The target is an excisionase-family DNA binding domain-containing protein from Acidaminococcaceae, and the binder is a 94-residue helical minibinder. All structures and binding outcomes here are model predictions, not experimental findings.

Target sequence: MNEEKNTKDSTINSEDLIYVEDVIKMFGGKITKNIIYAWIREKKLPAMKVGRRFVFSRKRVQAFMAKRLGLAS

Starting design: SNSYDLYDAAEMVYYAYMDVLGEEGDEDEVEKFIKKVLSGNFEDELTDILKKMSKKQLKKFYKAVEDIEELAEGNKEAQKVLKKIKKIIKKFMQ

In silico complex, binder last:
Amino acid sequence: MNEEKNTKDSTINSEDLIYVEDVIKMFGGKITKNIIYAWIREKKLPAMKVGRRFVFSRKRVQAFMAKRLGLAS
Amino acid sequence: SNSYDLYDAAEMVYYAYMDVLGEEGDEDEVEKFIKKVLSGNFEDELTDILKKMSKKQLKKFYKAVEDIEELAEGNKEAQKVLKKIKKIIKKFMQ
């Protein structure tokens, strides 16, 4: 089952847990790790550490994107 | 108890100073920096980086290190190193 992988290194599943690389893809490759790490330390985008990787909720990233796109337009 | 250790703190410090310098981070270079922090052999490299920063950039980096310190609050090893980094930055801000 997916839980035996300790979810730290699991592949993307239907629960929409994603990694930094996936966040970059969601922004169309237009952002860098620098900016994502800044959002984490500034507490603008919640993240969890699973092993050595940051993990995000896809839904929360989408909401974050919608907010920033609204501010940009 | 806490989710951020010295390795995580070092990684975040790397991306923080790359952000402040306006440079894109590199996965191979971040590993080199992390190894130097973990071995306690980072001060010369950090000093060289800080020499490139304006006073405004130094202030931004100091604040970023404070944010990282807060995230690593429960890890004494990370706290000790982050406090040392802040002390070094302050020397350049004067």

The binder lays helix 1 across the target's helical residues Lys33, Asn34, Tyr37, Ile40 and Arg41, with its N-terminal end reaching the strand residues Lys49 and Phe54 and the loop residue Arg52. The loop after helix 1 meets target Thr32 and Asn34, while helix 4 rests against target Ile40, Arg41 and Lys43.

Each mutant is made from, and compared with, the best design so far, called the incumbent. Changes always refer to the binder.

## Mutant 1

Y15T replaces a helix 1 tyrosine lying against target Lys33, Asn34 and Tyr37. E70Y replaces a helix 4 glutamate salt-bridged to target Lys43. Is this mutant predicted to bind more strongly than the starting design?

Result: No, far more weakly. No reliable pose emerges. Threonine probably cannot cover the ring's surface, and tyrosine cannot supply the lost charge; either could be responsible.

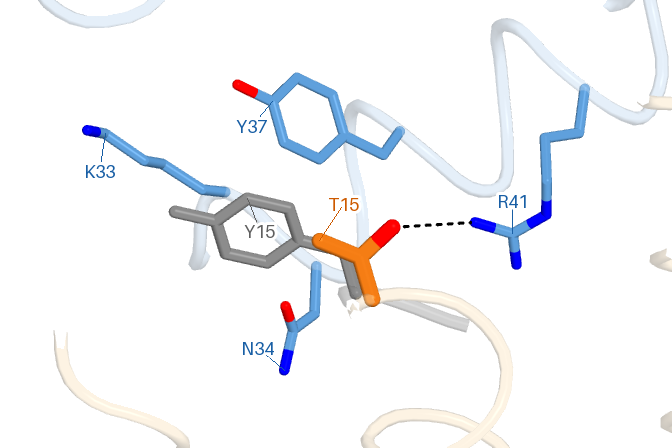
Y15T near target Lys33, Asn34, Tyr37 and Arg41, with the old side chain gray, the new one orange and target residues blue. Only one of the repeated predictions is pictured each time, with dashes for its possible hydrogen bonds; the text counts only contacts that most of the models share.

## Mutant 2

D5N alters a loop aspartate paired with target Arg52, and D67N a helix 4 aspartate resting on target Arg41. What consequence is predicted for binding?

Result: Predicted binding becomes much weaker, and the placement is uncertain. Both changes preserve size while removing negative charge, which suggests that charge matters near at least one of these arginines.

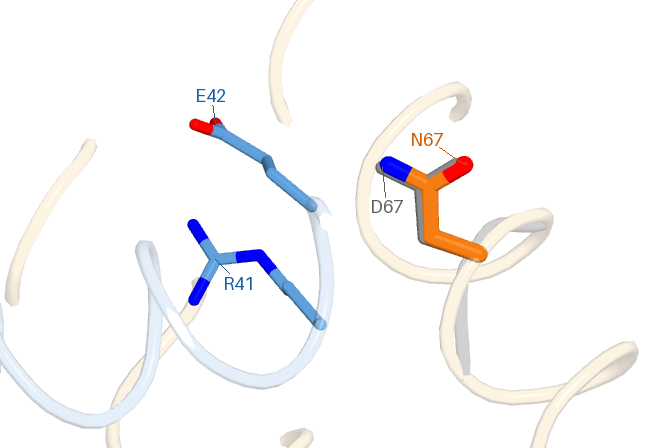
D67N near target Arg41 and Glu42, with the mutant laid onto the earlier design's pose.

## Mutant 3

M12F changes a helix 1 methionine nestled among target Tyr37, Ile40, Arg41 and Phe54. Q79M changes a helix 5 glutamine with no steady target contact. Hypothetically, would these make binding worse or better?

Result: Better, by prediction, and this mutant becomes the incumbent. Phe12 keeps the same neighbors, and a rigid ring plausibly fills this largely hydrophobic patch more fully. Met79 stays off the interface, though a contribution cannot be excluded. The gain comes despite binder Asp67 now lying near the like-charged target Glu42.

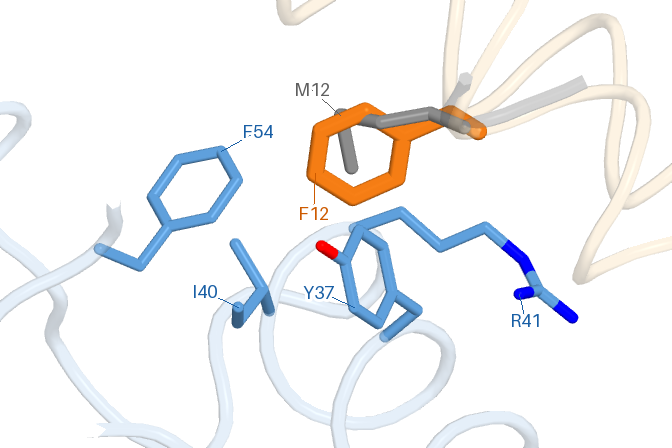
M12F among target Tyr37, Ile40, Arg41 and Phe54.

## Mutant 4

D8T replaces a helix 1 aspartate that salt-bridges target Lys49 and Arg52. T47I alters a helix 3 residue with no lasting target contact. Would you regret ordering this mutant for its binding?

Result: Probably; predicted binding is far worse. The binder adopts a different pose, with Thr8 against target Arg68 and Ile47 still off the interface. Losing the acid that ties the two basic residues together is the likelier cause.

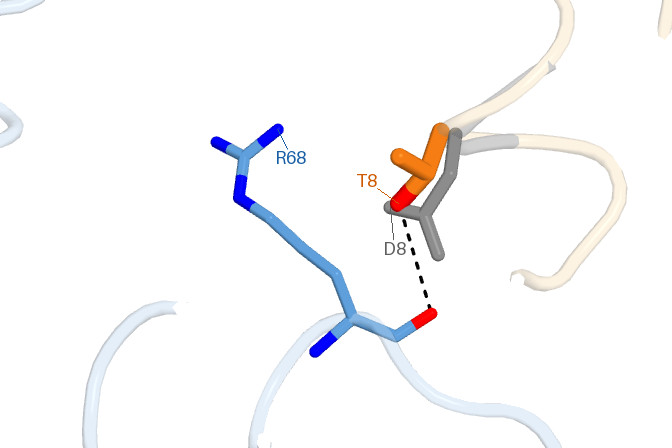
D8T near target Arg68, with the old binder laid onto the new pose.

## Mutant 5

Y4F removes the hydroxyl from a loop tyrosine lying on target Lys49 and Phe54. D8S replaces the aspartate paired with target Lys49 and Arg52. Is this a stronger predicted binder than the incumbent?

Result: No, a much weaker one, without a dependable pose. Serine, like threonine, cannot form Asp8's salt bridges. That could suffice, so little is learned about Phe4.

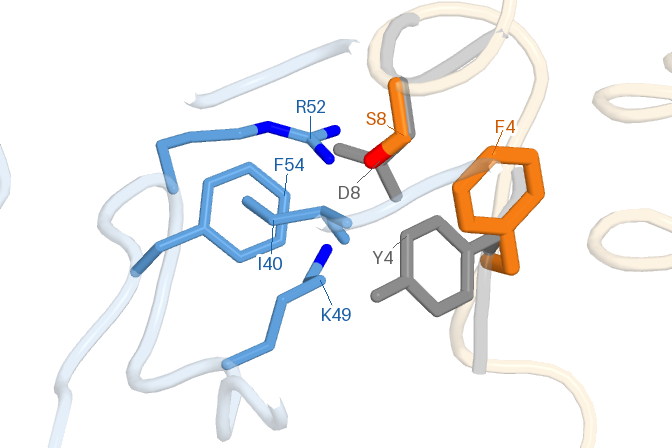
Y4F and D8S near target Ile40, Lys49, Arg52 and Phe54, with the mutant laid onto the earlier design's pose.

## Mutant 6

A16L enlarges a helix 1 alanine that grazes target Arg41. E23V changes a loop glutamate whose backbone hydrogen-bonds to target Asn34. What happens to modelled binding?

Result: Modelled binding weakens greatly, and no clear pose is found. Leucine may crowd the space beside Arg41, or valine may disturb the loop; this pair cannot distinguish the two.

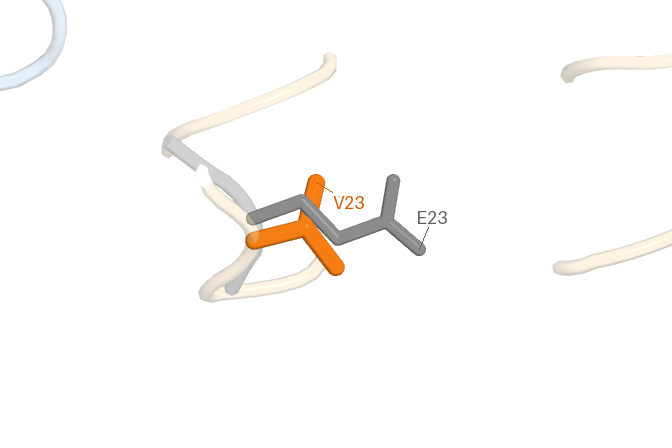
E23V, with the mutant laid onto the earlier design's pose and no target residue close enough to draw.

## Mutant 7

Y7Q replaces a helix 1 tyrosine resting on target Arg52. F12R replaces the ring among target Tyr37, Ile40, Arg41 and Phe54. Would binding be expected to get worse or better?

Result: Far worse in the prediction, which cannot place the binder reliably. Arginine would bring positive charge into a hydrophobic patch beside target Arg41, and losing Tyr7's ring may add to the cost.

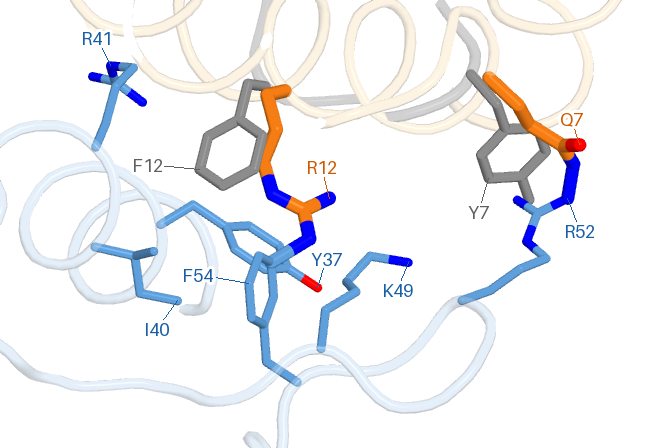
F12R and Y7Q near target Tyr37, Ile40, Arg41, Lys49, Arg52 and Phe54.

## Mutant 8

Y7F trims the hydroxyl from the tyrosine on target Arg52. A64Q lengthens a helix 4 alanine touching target Arg41. Is this an order you might regret?

Result: Probably, since computed binding falls sharply. In a different pose, Phe7 has no steady contact and Gln64 only brushes target Thr32. Glutamine may not fit where alanine did, though the missing hydroxyl could also matter.

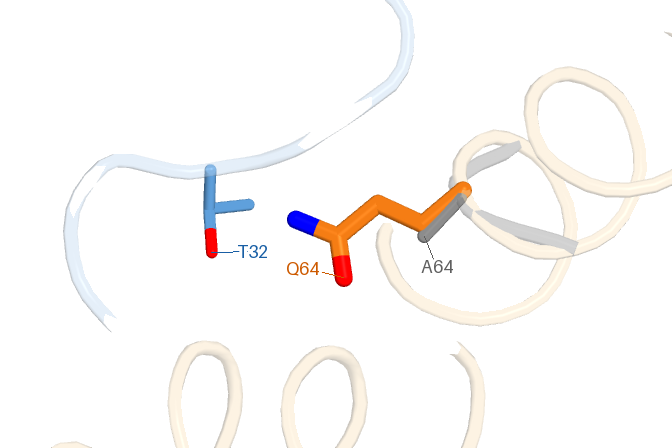
A64Q near target Thr32, with the old binder laid onto the new pose.

## Mutant 9

Y4W enlarges the ring on target Lys49 and Phe54, while D5P replaces the aspartate paired with target Arg52. Is the mutant predicted to outbind the incumbent?

Result: No, it is predicted to be far weaker, with no settled pose. Proline removes the charge and constrains the backbone just before helix 1, and tryptophan may be too bulky.

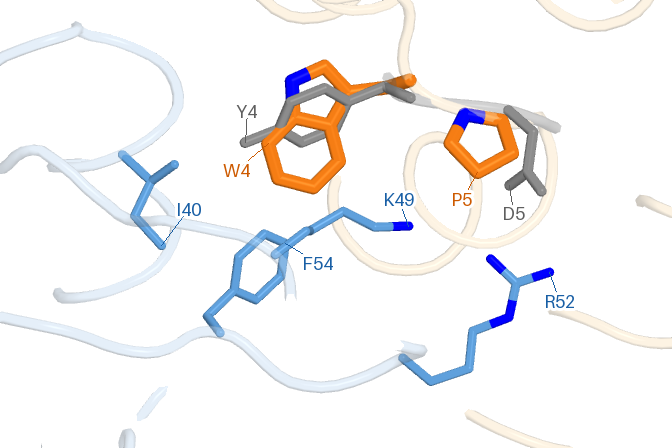
Y4W and D5P near target Ile40, Lys49, Arg52 and Phe54, with the mutant laid onto the earlier design's pose.

## Mutant 10

E23V and E24P replace adjacent loop glutamates, the first bonded through its backbone to target Asn34, the second touching target Thr32. What consequence do they have for predicted binding?

Result: Predicted binding becomes stronger, and both changes join the incumbent. Val23 keeps the backbone hydrogen bond, and Pro24 sits against Thr32. Proline may stiffen the loop in a useful shape, although neither change is tested alone. Since valine is accommodated here, A16L becomes the likelier problem in mutant 6.

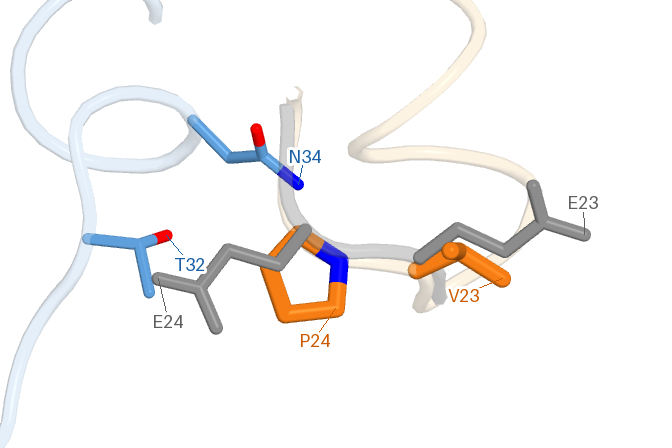
E24P and E23V beside target Thr32 and Asn34.

## Mutant 11

Y7E and Y15E put acids in place of the helix 1 tyrosines, one on target Arg52 and the other on target Lys33, Asn34 and Tyr37. Hypothetically, is binding worse or better?

Result: Much worse, by prediction, and the pose is unresolved. Even beside basic residues, negative charge apparently cannot replace the broad surfaces of both rings.

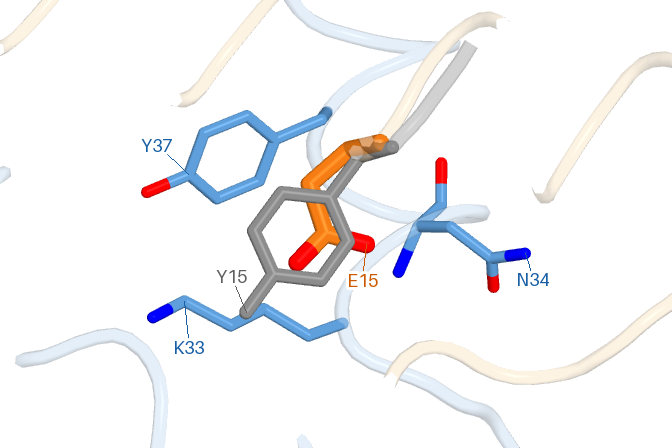
Y15E near target Lys33, Asn34 and Tyr37.

## Mutant 12

V30A in helix 2 and I89V in helix 5 shrink side chains that make no steady contact with the target. Would ordering this mutant be cause for regret?

Result: Not really; predicted binding is about the same, and the incumbent stays. Both positions remain off the interface, which probably explains the tolerance. Binder Asp8 loses its packing against target Lys49 but keeps its salt bridges.

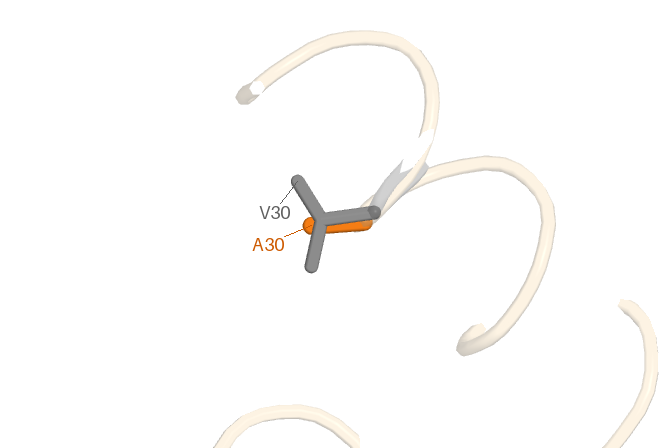
V30A, with no target residue close enough to draw.

## Mutant 13

D8S replaces the acid between target Lys49 and Arg52, and Y15K the ring on target Lys33, Asn34 and Tyr37. Is the mutant a stronger binder in the model?

Result: No, it is modelled as far weaker and lacks a trustworthy pose. Serine gives up the salt bridges, while lysine would trade aromatic packing for a positive charge near target Lys33.

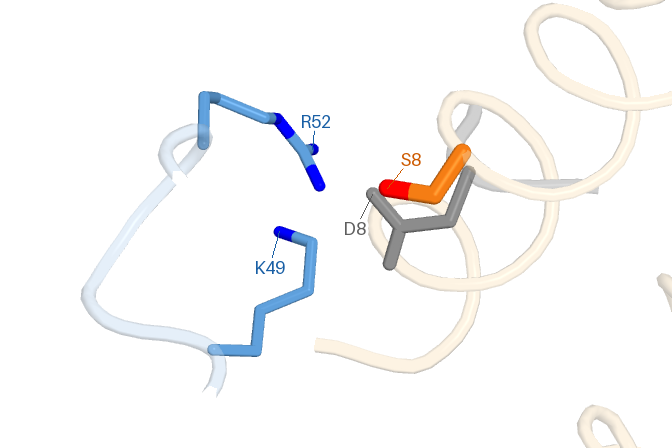
D8S near target Lys49 and Arg52, with the mutant laid onto the earlier design's pose.

## Mutant 14

N2E changes a loop asparagine with no steady target contact. E11G removes a helix 1 side chain that packs against and hydrogen-bonds to target Tyr37. How does computed binding respond?

Result: Computed binding becomes weaker, though less drastically than in the other losses so far. Gly11 scarcely reaches Tyr37, and Glu2 only brushes target Lys49. The lost hydrogen bond and packing, along with glycine's low helix propensity, probably account for the decline.

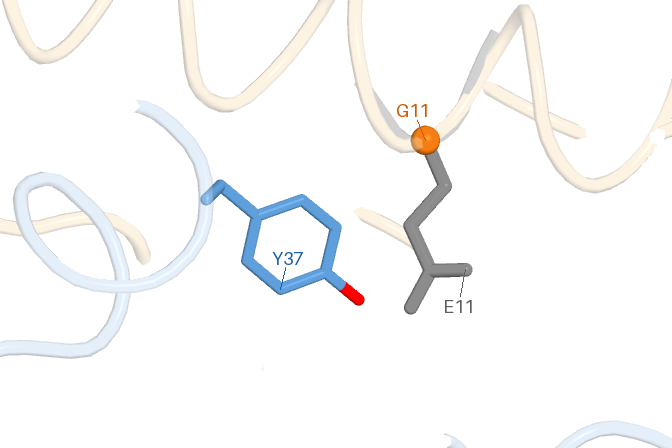
E11G beside target Tyr37.

## Mutant 15

Y7D replaces the tyrosine on target Arg52. G25F changes a loop glycine whose backbone hydrogen-bonds to target Asn34. Would the predicted binding be worse or better?

Result: Far worse, with no convincing predicted pose. Aspartate lacks the ring's surface, and phenylalanine may crowd the loop or disfavor a backbone shape that glycine allows.

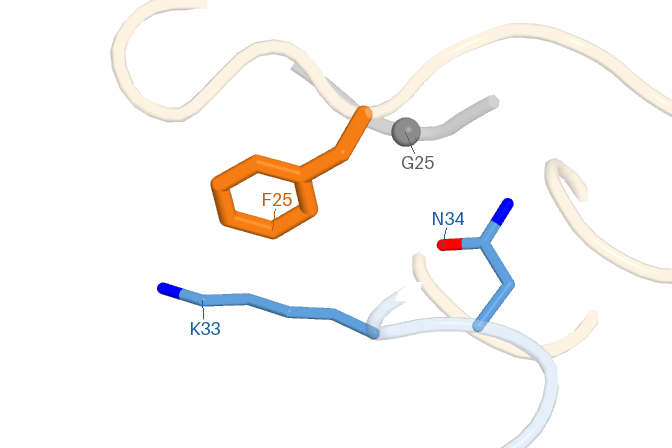
G25F near target Lys33 and Asn34.

## Mutant 16

Y7Q changes the tyrosine on target Arg52, and M18L a helix 1 methionine in slight contact with target Asn34. Might you regret ordering this one?

Result: Probably; predicted binding is much poorer. Gln7 still touches Arg52, and Leu18 now packs against Asn34. However, binder Asp19 loses its packing on Asn34, Gly25 its hydrogen bond to that residue, and Pro24 its contact with target Thr32. Branched leucine may displace this end of the interface, though Gln7 may share the cost.

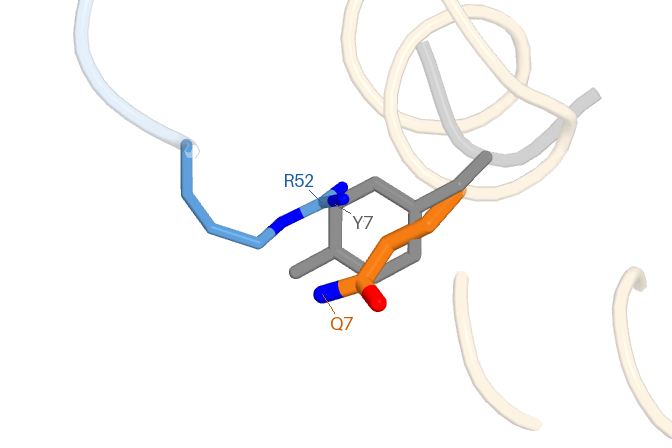
Y7Q beside target Arg52.

## Mutant 17

D19H replaces a helix 1 aspartate that touches target Asn34 and pairs with target Arg41. E27R reverses the charge of a helix 2 glutamate paired with target Lys33. Is this mutant expected to bind more strongly than the incumbent?

Result: No, the prediction is far weaker binding and an uncertain placement. Neither new residue can pair with a basic partner as the acids did, and Arg27 would probably repel Lys33.

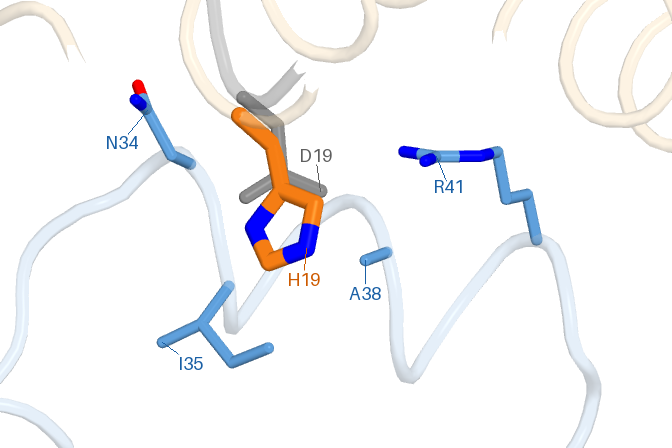
D19H near target Asn34, Ile35, Ala38 and Arg41, with the mutant laid onto the earlier design's pose.

## Mutant 18

F12L replaces the ring among target Tyr37, Ile40, Arg41 and Phe54. V23Q changes the loop valine whose backbone bonds to target Asn34. What is the predicted consequence?

Result: Predicted binding becomes much weaker. Leu12 keeps its other neighbors but loses Arg41. Gln23 retains the backbone bond, while binder Pro24 leaves target Thr32. New contacts do not compensate: binder Tyr4 hydrogen-bonds to the backbone of target Ala47, binder Glu11 pairs with target Lys49, and binder Ala16 packs on Arg41. Binder Asp67 also moves clear of target Glu42. Leucine may underfill the patch, but the contacts do not fully explain so large a drop.

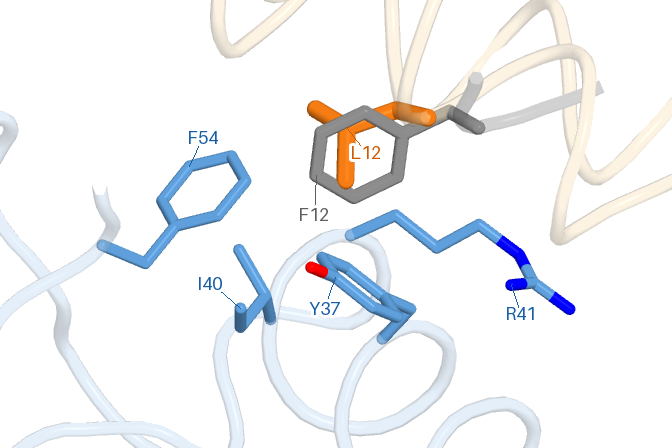
F12L among target Tyr37, Ile40, Arg41 and Phe54.

## The best design

Mutant 10 is the best overall, carrying M12F, E23V, E24P and Q79M. It is predicted to bind far better than the starting design, and its interface is modelled with confidence.

Final sequence: SNSYDLYDAAEFVYYAYMDVLGVPGDEDEVEKFIKKVLSGNFEDELTDILKKMSKKQLKKFYKAVEDIEELAEGNKEAMKVLKKIKKIIKKFMQ

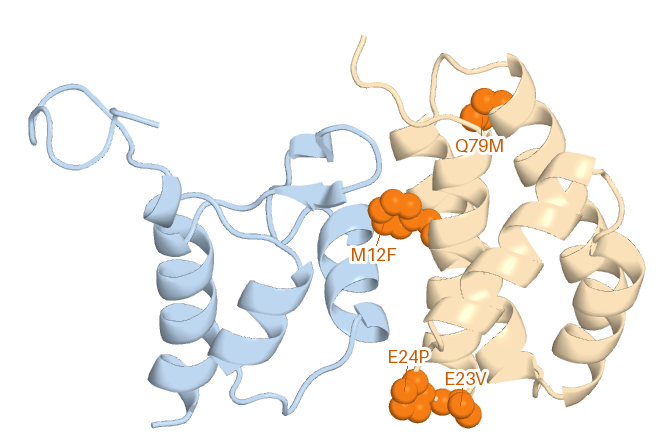
The final complex, with the target pale blue, the binder pale orange and side chains that differ from the start as orange spheres.

## What this target wants

Because the changes come in pairs, individual preferences are inferences. The predictions favor an aromatic core along binder helix 1: Phe12 among target Tyr37, Ile40, Arg41 and Phe54, and Tyr15 across target Lys33, Asn34 and Tyr37. They also favor keeping binder Tyr4 on target Lys49 and Phe54, Tyr7 on target Arg52, and Glu11 bonded to target Tyr37.

Around that core, they favor acids facing the target's basic residues. Binder Asp8, paired with Lys49 and Arg52, has the most support. The best design also pairs binder Asp5 with Arg52, Asp19 with Arg41, Glu27 with Lys33 and Glu70 with Lys43.

At the edges, the predictions favor the binder's Val23, Pro24 and Gly25 loop against target Thr32 and Asn34, with binder Ala64, Asp67, Ile68 and Leu71 resting on target Arg41. They argue against neutralizing or reversing the interface acids, replacing the rings with small or charged side chains, and adding bulk at binder positions 16, 25 or 64.